The target was a DUF4375 domain-containing protein from Ruminococcus, or possibly one domain of it: MAKYYLTKIIYNGLTYFLIWYSNDEDGFLLFDQQLLVFFSVEEANTFADKEHIIFEKGITVFDLSEIIELINNVEISQNCRILIDIWHFFSDLSKSLNEEFIGDYNDEEIIDIYNKLFYGSNLELLKNEEYHPSFNVDEKHKCWEIFESGLSILNKYLNDDFSMK

The starting design was a 90-residue minibinder: MKKYEYNIEKNFLYRLVIDSKTPKNSIKVRAKRFVGLLMEEKGLSPEEAKEKLLKIIKENREFLNSLKSSSIIIPKLKRLIDEVEEEVKK

Folding the sequences together gives this model.
């Protein structure tokens, strides 16, 4: 049975709510092939009641204006965890929208950046010591390019295929 | 042999997430690979390796449940764990 989660996006001074689902596939809910976007929890709950969707507890919150600062302070484990969450947000979003997110490419440089973020999140139970990655200038630039790819996809669908009409 | 494959107990969550990003890796293939790595690494029979894998799954699920997180990666990891567990128990 699919599980549904409410996701809050703060972007360019505005707040958006999206519905993330987890089933055999993970993704974001669409309506008529358009990204389903709400401007309040109440609007999202009204839709969910009508469609007989029950949200899991908690609201995932991404402040996408902070990505550059998070990359600049990547050695902080909480920042790696936030960045890896945003990475998976863009990966799931792009898949649902049939868009290409460069973070999903089978590319050694991109994979290395993902690995640094994943291990920097310190999620592995049996690791003996915490890992604190550092990015050089080229790695910070590439990391930003990856997240910029995701932001470009999000922008396209927040502005062009808005479904609240 | 890759160093991450030698340490399935230490890299379980990473392997779950990376394998799930690779197109066309079925859950059956992934579950068999974890069992196979445990057989090789620990010198275990298939049944002993399955029992060990279920213990690793339980420990990681308990850890993930202990984390206070409204996030995407943690629910995704929990689902991937459940999928491997279901396949191993078949």
């Amino acid at each position: 049975m699919a599980k549904y989660y409410l996701t809050k996006i703060i972007y360019n001074g505005l707040t958006y709510f999206l519905i993330w689902y987890s089933n055999d596939e993970d993704g974001f809910l669409l309506f008529d092939q358009q990204l389903l976007v709400f401007f309040s929890v109440e609007e999202a709950n009204t839709f969910a009641d009508k469609e007989h969707i029950i949200f899991e507890k908690g609201i995932t919150v991404f402040d996408l204006s902070e990505i550059i600062e998070l990359i600049n302070n990547v050695e902080i484990s909480q920042n790696c965890r936030i960045l890896i969450d945003i990475w998976h947000f863009f990966s799931d979003l792009s898949k649902s929208l049939n868009e290409e997110f460069i973070g999903d490419y089978n590319d050694e440089e991109i994979i290395d950046i993902y690995n640094k973020l994943f291990y920097g999140s310190n999620l592995e139970l049996l690791k003996n010591e915490e890992y604190h990655p550092s990015f050089n200038v080229d790695e910070k630039h590439k990391c930003w390019e990856i997240f910029e790819s995701g932001l470009s996809i999000l922008n396209k669908y927040l502005n062009d295929d808005f479904s609240m009409k | 042999m890759k160093k991450y494959e030698y340490n399935i107990e230490k890299n379980f969550l990473y392997r779950l997430v990376i394998d799930s990003k690779t197109p066309k890796n079925s859950i059956k293939v992934r579950a068999k690979r974890f069992v196979g790595l445990l057989m090789e690494e620990k010198g275990l029979s298939p049944e002993e390796a399955k029992e060990k894998l279920l213990k690793i799954i339980k420990e990681n699920r308990e850890f993930l449940n202990s984390l206070k997180s409204s996030s995407i990666i943690i629910p995704k990891l929990k689902r991937l764990i459940d999928e491997v567990e279901e396949e191993v128990k078949k």

The binder met the target mainly through two helices. Helix 1 lay against target Y114, N115, F118 and Y119 and the loop carrying L123 and E124. Helix 4 covered a patch that included target W20, F62, H88 and F89, with the acidic D26, D85 and D92 nearby. Helix 3 reached target L123 and L125.

All structures here were modeled, and every effect on binding is a prediction, not a measurement. Each variant was made from, and compared with, the best design up to that point, called the baseline.

## Variant 1: position 73

The first edit was I to V at position 73, in helix 4. Binder I73 rested against target I84, H88 and L123, and its backbone formed a hydrogen bond with target D85.

The edit was predicted to be tolerated, with no clear change in binding, and the baseline stayed as it was. V73 lost L123 but kept the other contacts, while binder K76 switched from leaning on target H88 to hydrogen bonding with it. Valine is a shorter branched hydrophobe, and it apparently filled enough of the same space.

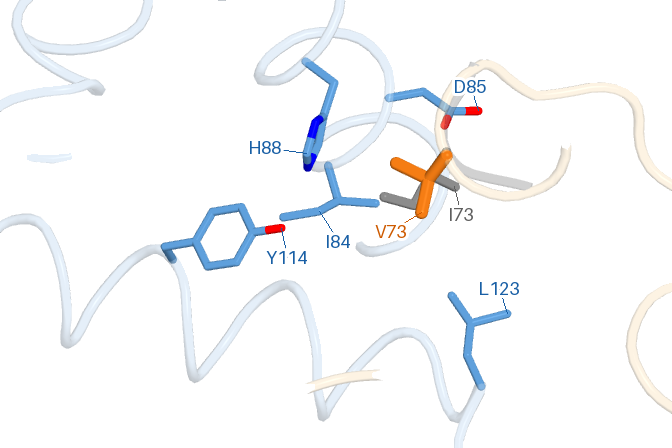
I to V at position 73 near target I84, D85, H88 and L123, with the old side chain in gray, the new one in orange and target residues in blue. In every panel, a dashed line is a polar contact in that particular model; only those that persist from model to model count as bonds in the text.

## Variant 2: positions 14 and 77

This variant combined Y to P at position 14 with L to V at position 77. Binder Y14, in helix 1, lay against target N115, F118 and Y119, hydrogen bonding to N115 and, through its backbone, to E124. Binder L77, in helix 4, only grazed target L123.

The pair was predicted to impair binding severely and was dropped. No reliable bound arrangement emerged. Proline removes both the aromatic ring and the backbone NH, and it can distort a helix. That makes it a plausible cause, though the edits were not tested separately.

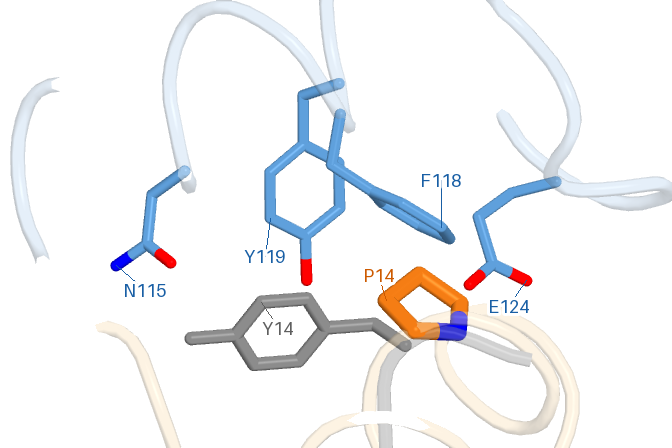
Y to P at position 14, overlaid on the baseline pose, with target N115, F118, Y119 and E124.

## Variant 3: position 12

Next came F to Y at position 12, in helix 1. Binder F12 made only marginal contact with target E124.

The variant was a far poorer predicted binder and was set aside. It could not be placed on the target with confidence, and the original contacts do not explain why an added hydroxyl should cost so much.

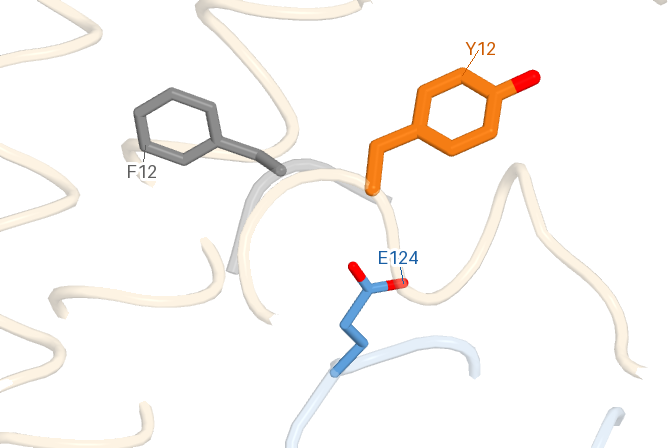
F to Y at position 12, beside target E124.

## Variant 4: positions 14 and 17

Helix 1 received Y to I at position 14 and V to N at position 17. Binder Y14 contacted target N115, F118, Y119 and E124, while binder V17 sat against target Y114 and F118.

Together these edits were predicted to diminish binding sharply, so neither was kept. The model gave no dependable complex. Isoleucine lacks tyrosine's ring and hydroxyl, and asparagine brings a polar amide to an aromatic surface. Either or both could have been responsible.

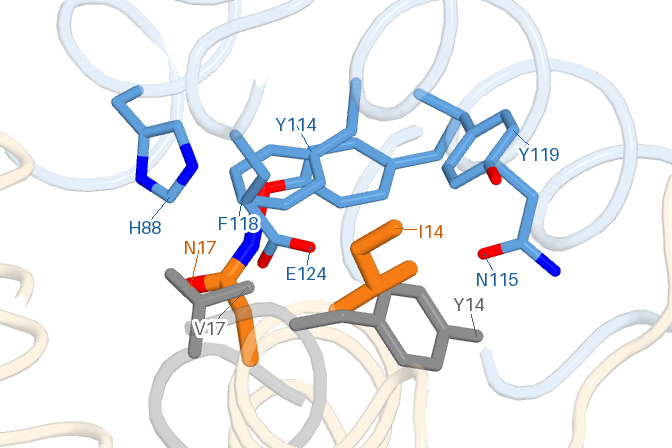
Y to I at position 14 and V to N at position 17, with target Y114, N115, F118, Y119 and E124.

## Variant 5: position 76

The edit was K to T at position 76, in helix 4. Binder K76 lay along target H88 and formed salt bridges with target D26 and D92.

This was predicted to be damaging, and lysine stayed. T76 merely brushed target W20 and D26. Nearby, binder I72 traded target F89 for T60, and binder P75 lost target W20. A short, neutral side chain cannot pair with the aspartates as lysine did, which probably accounts for the decline.

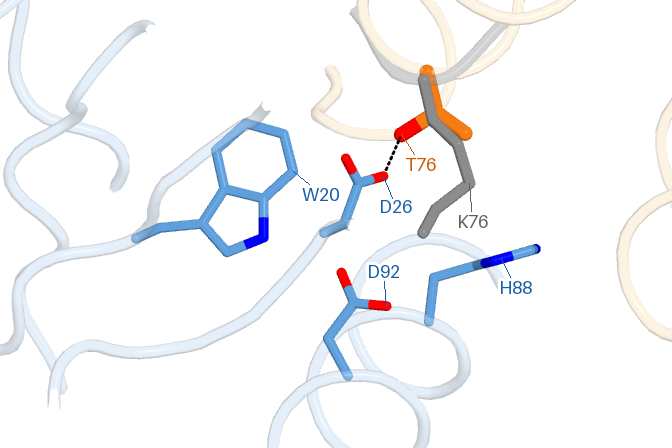
K to T at position 76, among target W20, D26, H88 and D92.

## Variant 6: position 77

Here the edit was L to Y at position 77. The binder's leucine had just a glancing contact with target L123.

Tyrosine was predicted to impair binding greatly and was not adopted. Y77 reached target F118, but binder I72 and I73 lost their backbone hydrogen bonds to target D85. I73 now simply rested against D85 and no longer met L123. The larger ring may have nudged the start of helix 4 out of place, costing more than the new contact was worth.

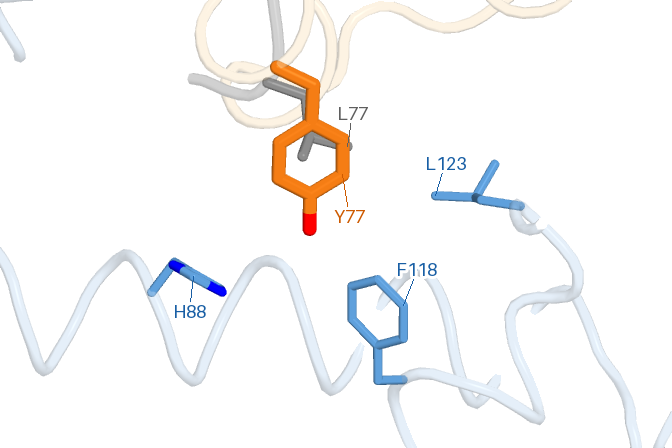
L to Y at position 77, with target H88, F118 and L123.

## Variant 7: position 73

This variant carried I to R at position 73, replacing the binder side chain that nestled among target I84, H88 and L123.

It was a much poorer predicted binder, and the baseline was unchanged. No trustworthy pose was found. Since valine had been tolerated, the likely problem was placing a long, charged side chain in a largely nonpolar spot, even with the acidic target D85 close by.

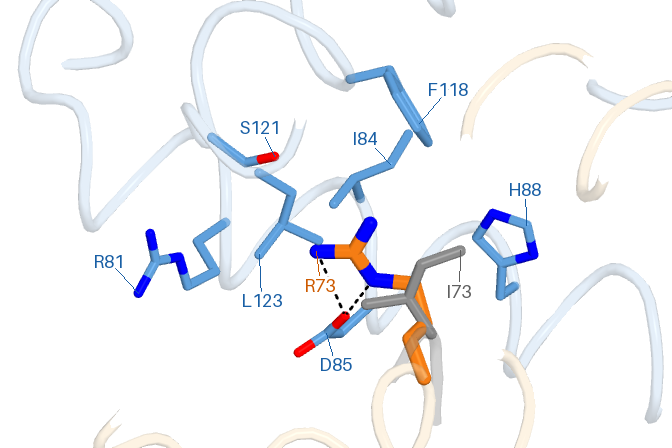
I to R at position 73, with target R81, I84, D85, H88, F118 and L123.

## Variant 8: position 13

The edit was L to W at position 13, in helix 1. Binder L13 touched target L123 and E124 and made a backbone hydrogen bond to E124.

Tryptophan was predicted to be highly damaging and was discarded. W13 lay against target F118 and E124, without the L123 contact or the backbone bond. Binder E59 gained contact with target L125, but binder Y14 lost F118 and its hydrogen bonds to N115 and E124. The bulky indole seems to have crowded its neighbor out of position.

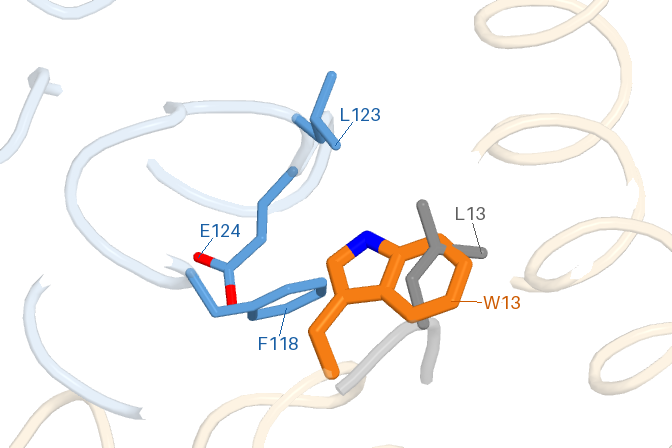
L to W at position 13, with target F118, L123 and E124.

## Variant 9: position 13

The same binder leucine, next to target L123 and E124, was changed again, this time L to F at position 13.

The edit was predicted to leave binding about the same, so the baseline kept leucine. F13 reproduced the original contacts, including the backbone hydrogen bond. This suggests that tryptophan's trouble was its size or shape, since a smaller aromatic ring fitted.

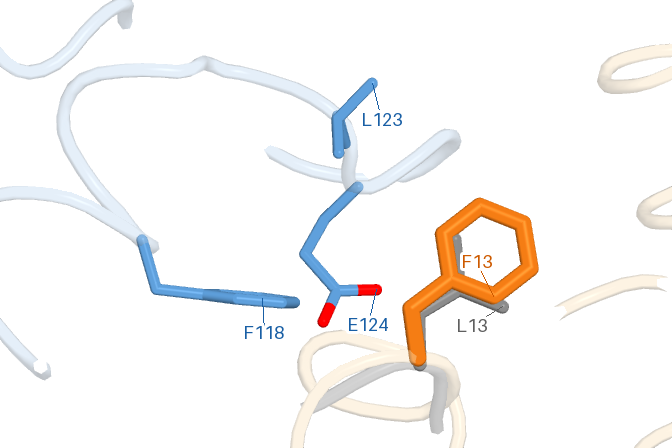
L to F at position 13, with target F118, L123 and E124.

## Variant 10: position 14

This variant had a single edit, Y to Q at position 14. The binder's tyrosine lay across target N115, F118 and Y119, with hydrogen bonds to N115 and E124.

Glutamine was predicted to diminish binding steeply and was not retained. Yet Q14 kept those hydrogen bonds, added one to Y119 and still touched F118. Other contacts shifted: binder L13 gained target F118, binder I72 traded F89 for contact with D85, binder I73 lost L123, and binder R79 lost its bond to the N23 backbone. A flexible amide probably could not replace a broad, rigid ring against the target's aromatic residues.

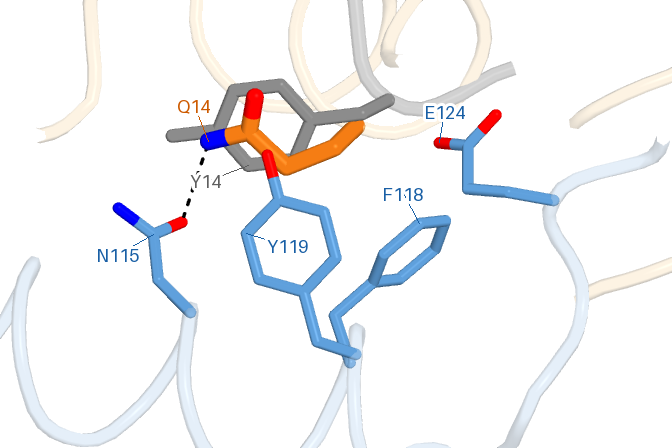
Y to Q at position 14, with target N115, F118, Y119 and E124.

## Variant 11: positions 11 and 76

N to Y at position 11 was paired with K to I at position 76. Binder N11, in helix 1, hydrogen bonded to target Y119. Binder K76 touched target H88 and bridged D26 and D92.

The combination was predicted to be very damaging and went no further. Its placement on the target was too uncertain to read contacts from. Losing the positive charge probably contributed, as the threonine variant suggested, but the effect of Y11 alone remained unknown.

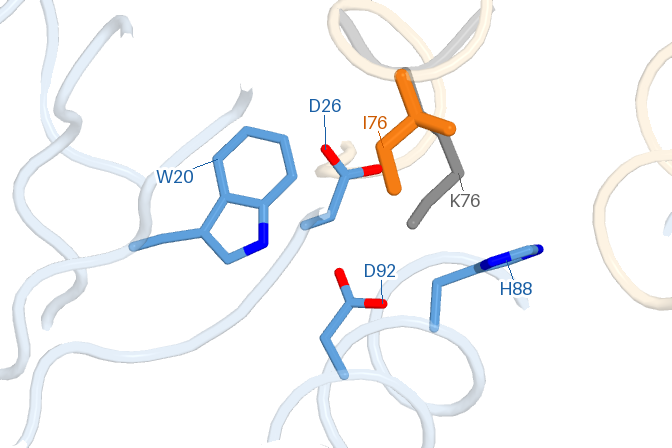
K to I at position 76, overlaid on the baseline pose, with target W20, D26, H88 and D92.

## Variant 12: positions 59 and 70

The edits were E to K at position 59, in helix 3, and S to N at position 70, in the loop before helix 4. Binder E59 skimmed target L125, and binder S70 lightly touched target G58, I59 and T60.

The pair was predicted to improve binding, and this variant became the baseline. Contacts remained faint, K59 with target L125 and L126 and N70 with target I59 and T60, and binder I73 lost target L123. These changes do not explain the gain. A more positive binder might suit this acidic target, but neither edit can be credited alone.

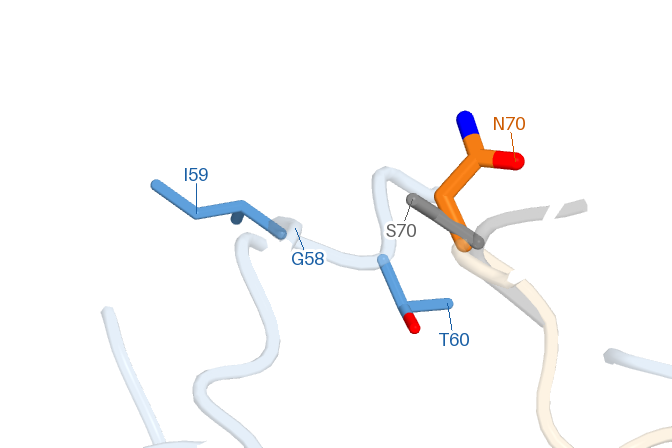
S to N at position 70, with target G58, I59 and T60.

## Variant 13: position 63

On the new baseline, the edit was F to Y at position 63, in helix 3. Binder F63 sat against target L123 and L125.

Tyrosine was predicted to boost binding and was carried forward with K59 and N70. Y63 stayed against L125, while its contact with L123 became a hydrogen bond to that residue's backbone. The added hydroxyl likely helped by finding a polar partner in the loop while the ring kept a hydrophobic contact.

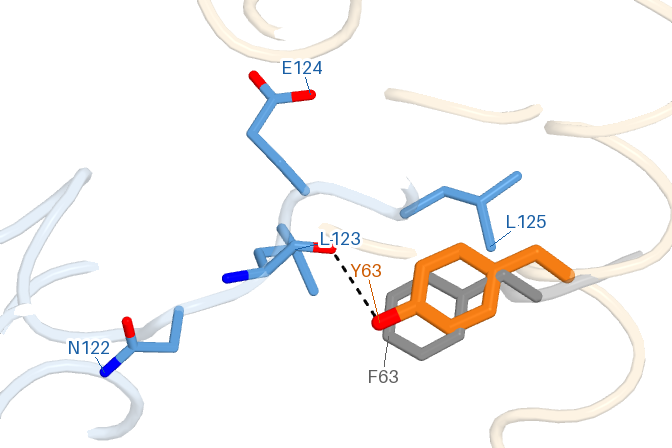
F to Y at position 63, along target N122, L123, E124 and L125.

## Variant 14: position 14

The edit was Y to F at position 14, removing the hydroxyl from the binder residue that hydrogen bonded to target N115 and lay against F118 and Y119.

The variant was a poorer predicted binder, so tyrosine remained. F14 kept the ring contacts and the backbone bond to target E124, but lost the hydrogen bond to N115. Elsewhere, binder V17 gained target F118 as binder I73 lost it, and the backbone bond to target T60 passed from binder S71 to N70. Together with the glutamine result, this suggests that position 14 benefited from both ring and hydroxyl.

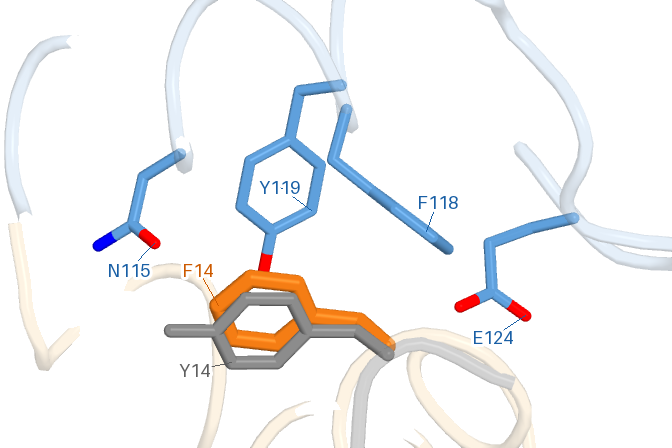
Y to F at position 14, with target N115, F118, Y119 and E124.

## Variant 15: position 4

This edit was Y to N at position 4, in a loop near the binder's N-terminus. Binder Y4 leaned on target Y119.

The change was predicted to be tolerated but brought no clear advantage, and the baseline stood. N4 had no consistent contact with the target, and binder I73 lost target F118. The Y4 contact was apparently dispensable.

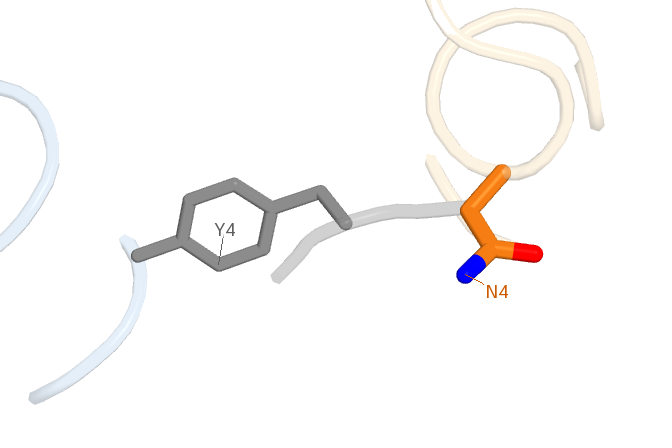
Y to N at position 4, with the baseline binder overlaid on the variant's pose and no target residue near enough to draw.

## What this target wants

The best design was variant 13, carrying E to K at position 59, F to Y at position 63 and S to N at position 70. It was a better predicted binder than the start, with a confidently modeled interface: MKKYEYNIEKNFLYRLVIDSKTPKNSIKVRAKRFVGLLMEEKGLSPEEAKEKLLKIIKKNREYLNSLKSNSIIIPKLKRLIDEVEEEVKK

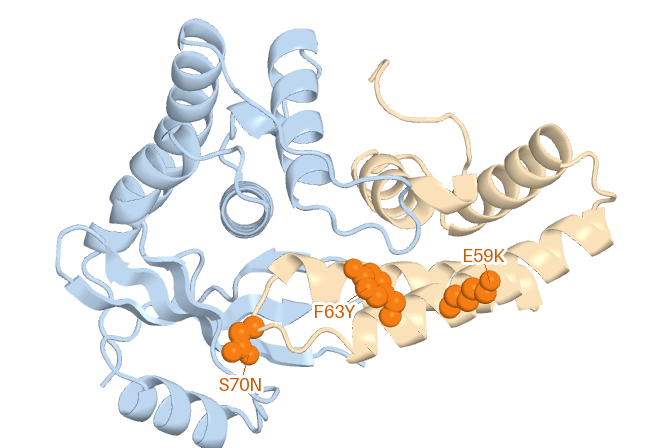
The final complex, with the target in pale blue, the binder in pale orange and side chains that differ from the start as orange spheres.

In helix 1, the predictions favored tyrosine at binder position 14, with its ring against target F118 and Y119 and its hydroxyl bonded to N115. Position 13 accepted leucine or phenylalanine beside target L123 and E124, and position 12 preferred phenylalanine to tyrosine. In helix 3, tyrosine was favored at position 63, where it reached the target L123 backbone. K59 and N70 were supported only as a pair.

In helix 4, the predictions favored a compact hydrophobe, isoleucine or valine, at position 73, and lysine at position 76 between target D26 and D92. Binder I72 and P75 covered the aromatic patch around target W20, and binder R79 bonded to target S22, N23, D24 and D26, though none of these binder positions was varied.

The predictions argued against bulk such as tryptophan at binder position 13 or tyrosine at 77, against arginine at 73, and against removing the charge at 76 or either the ring or the hydroxyl at 14.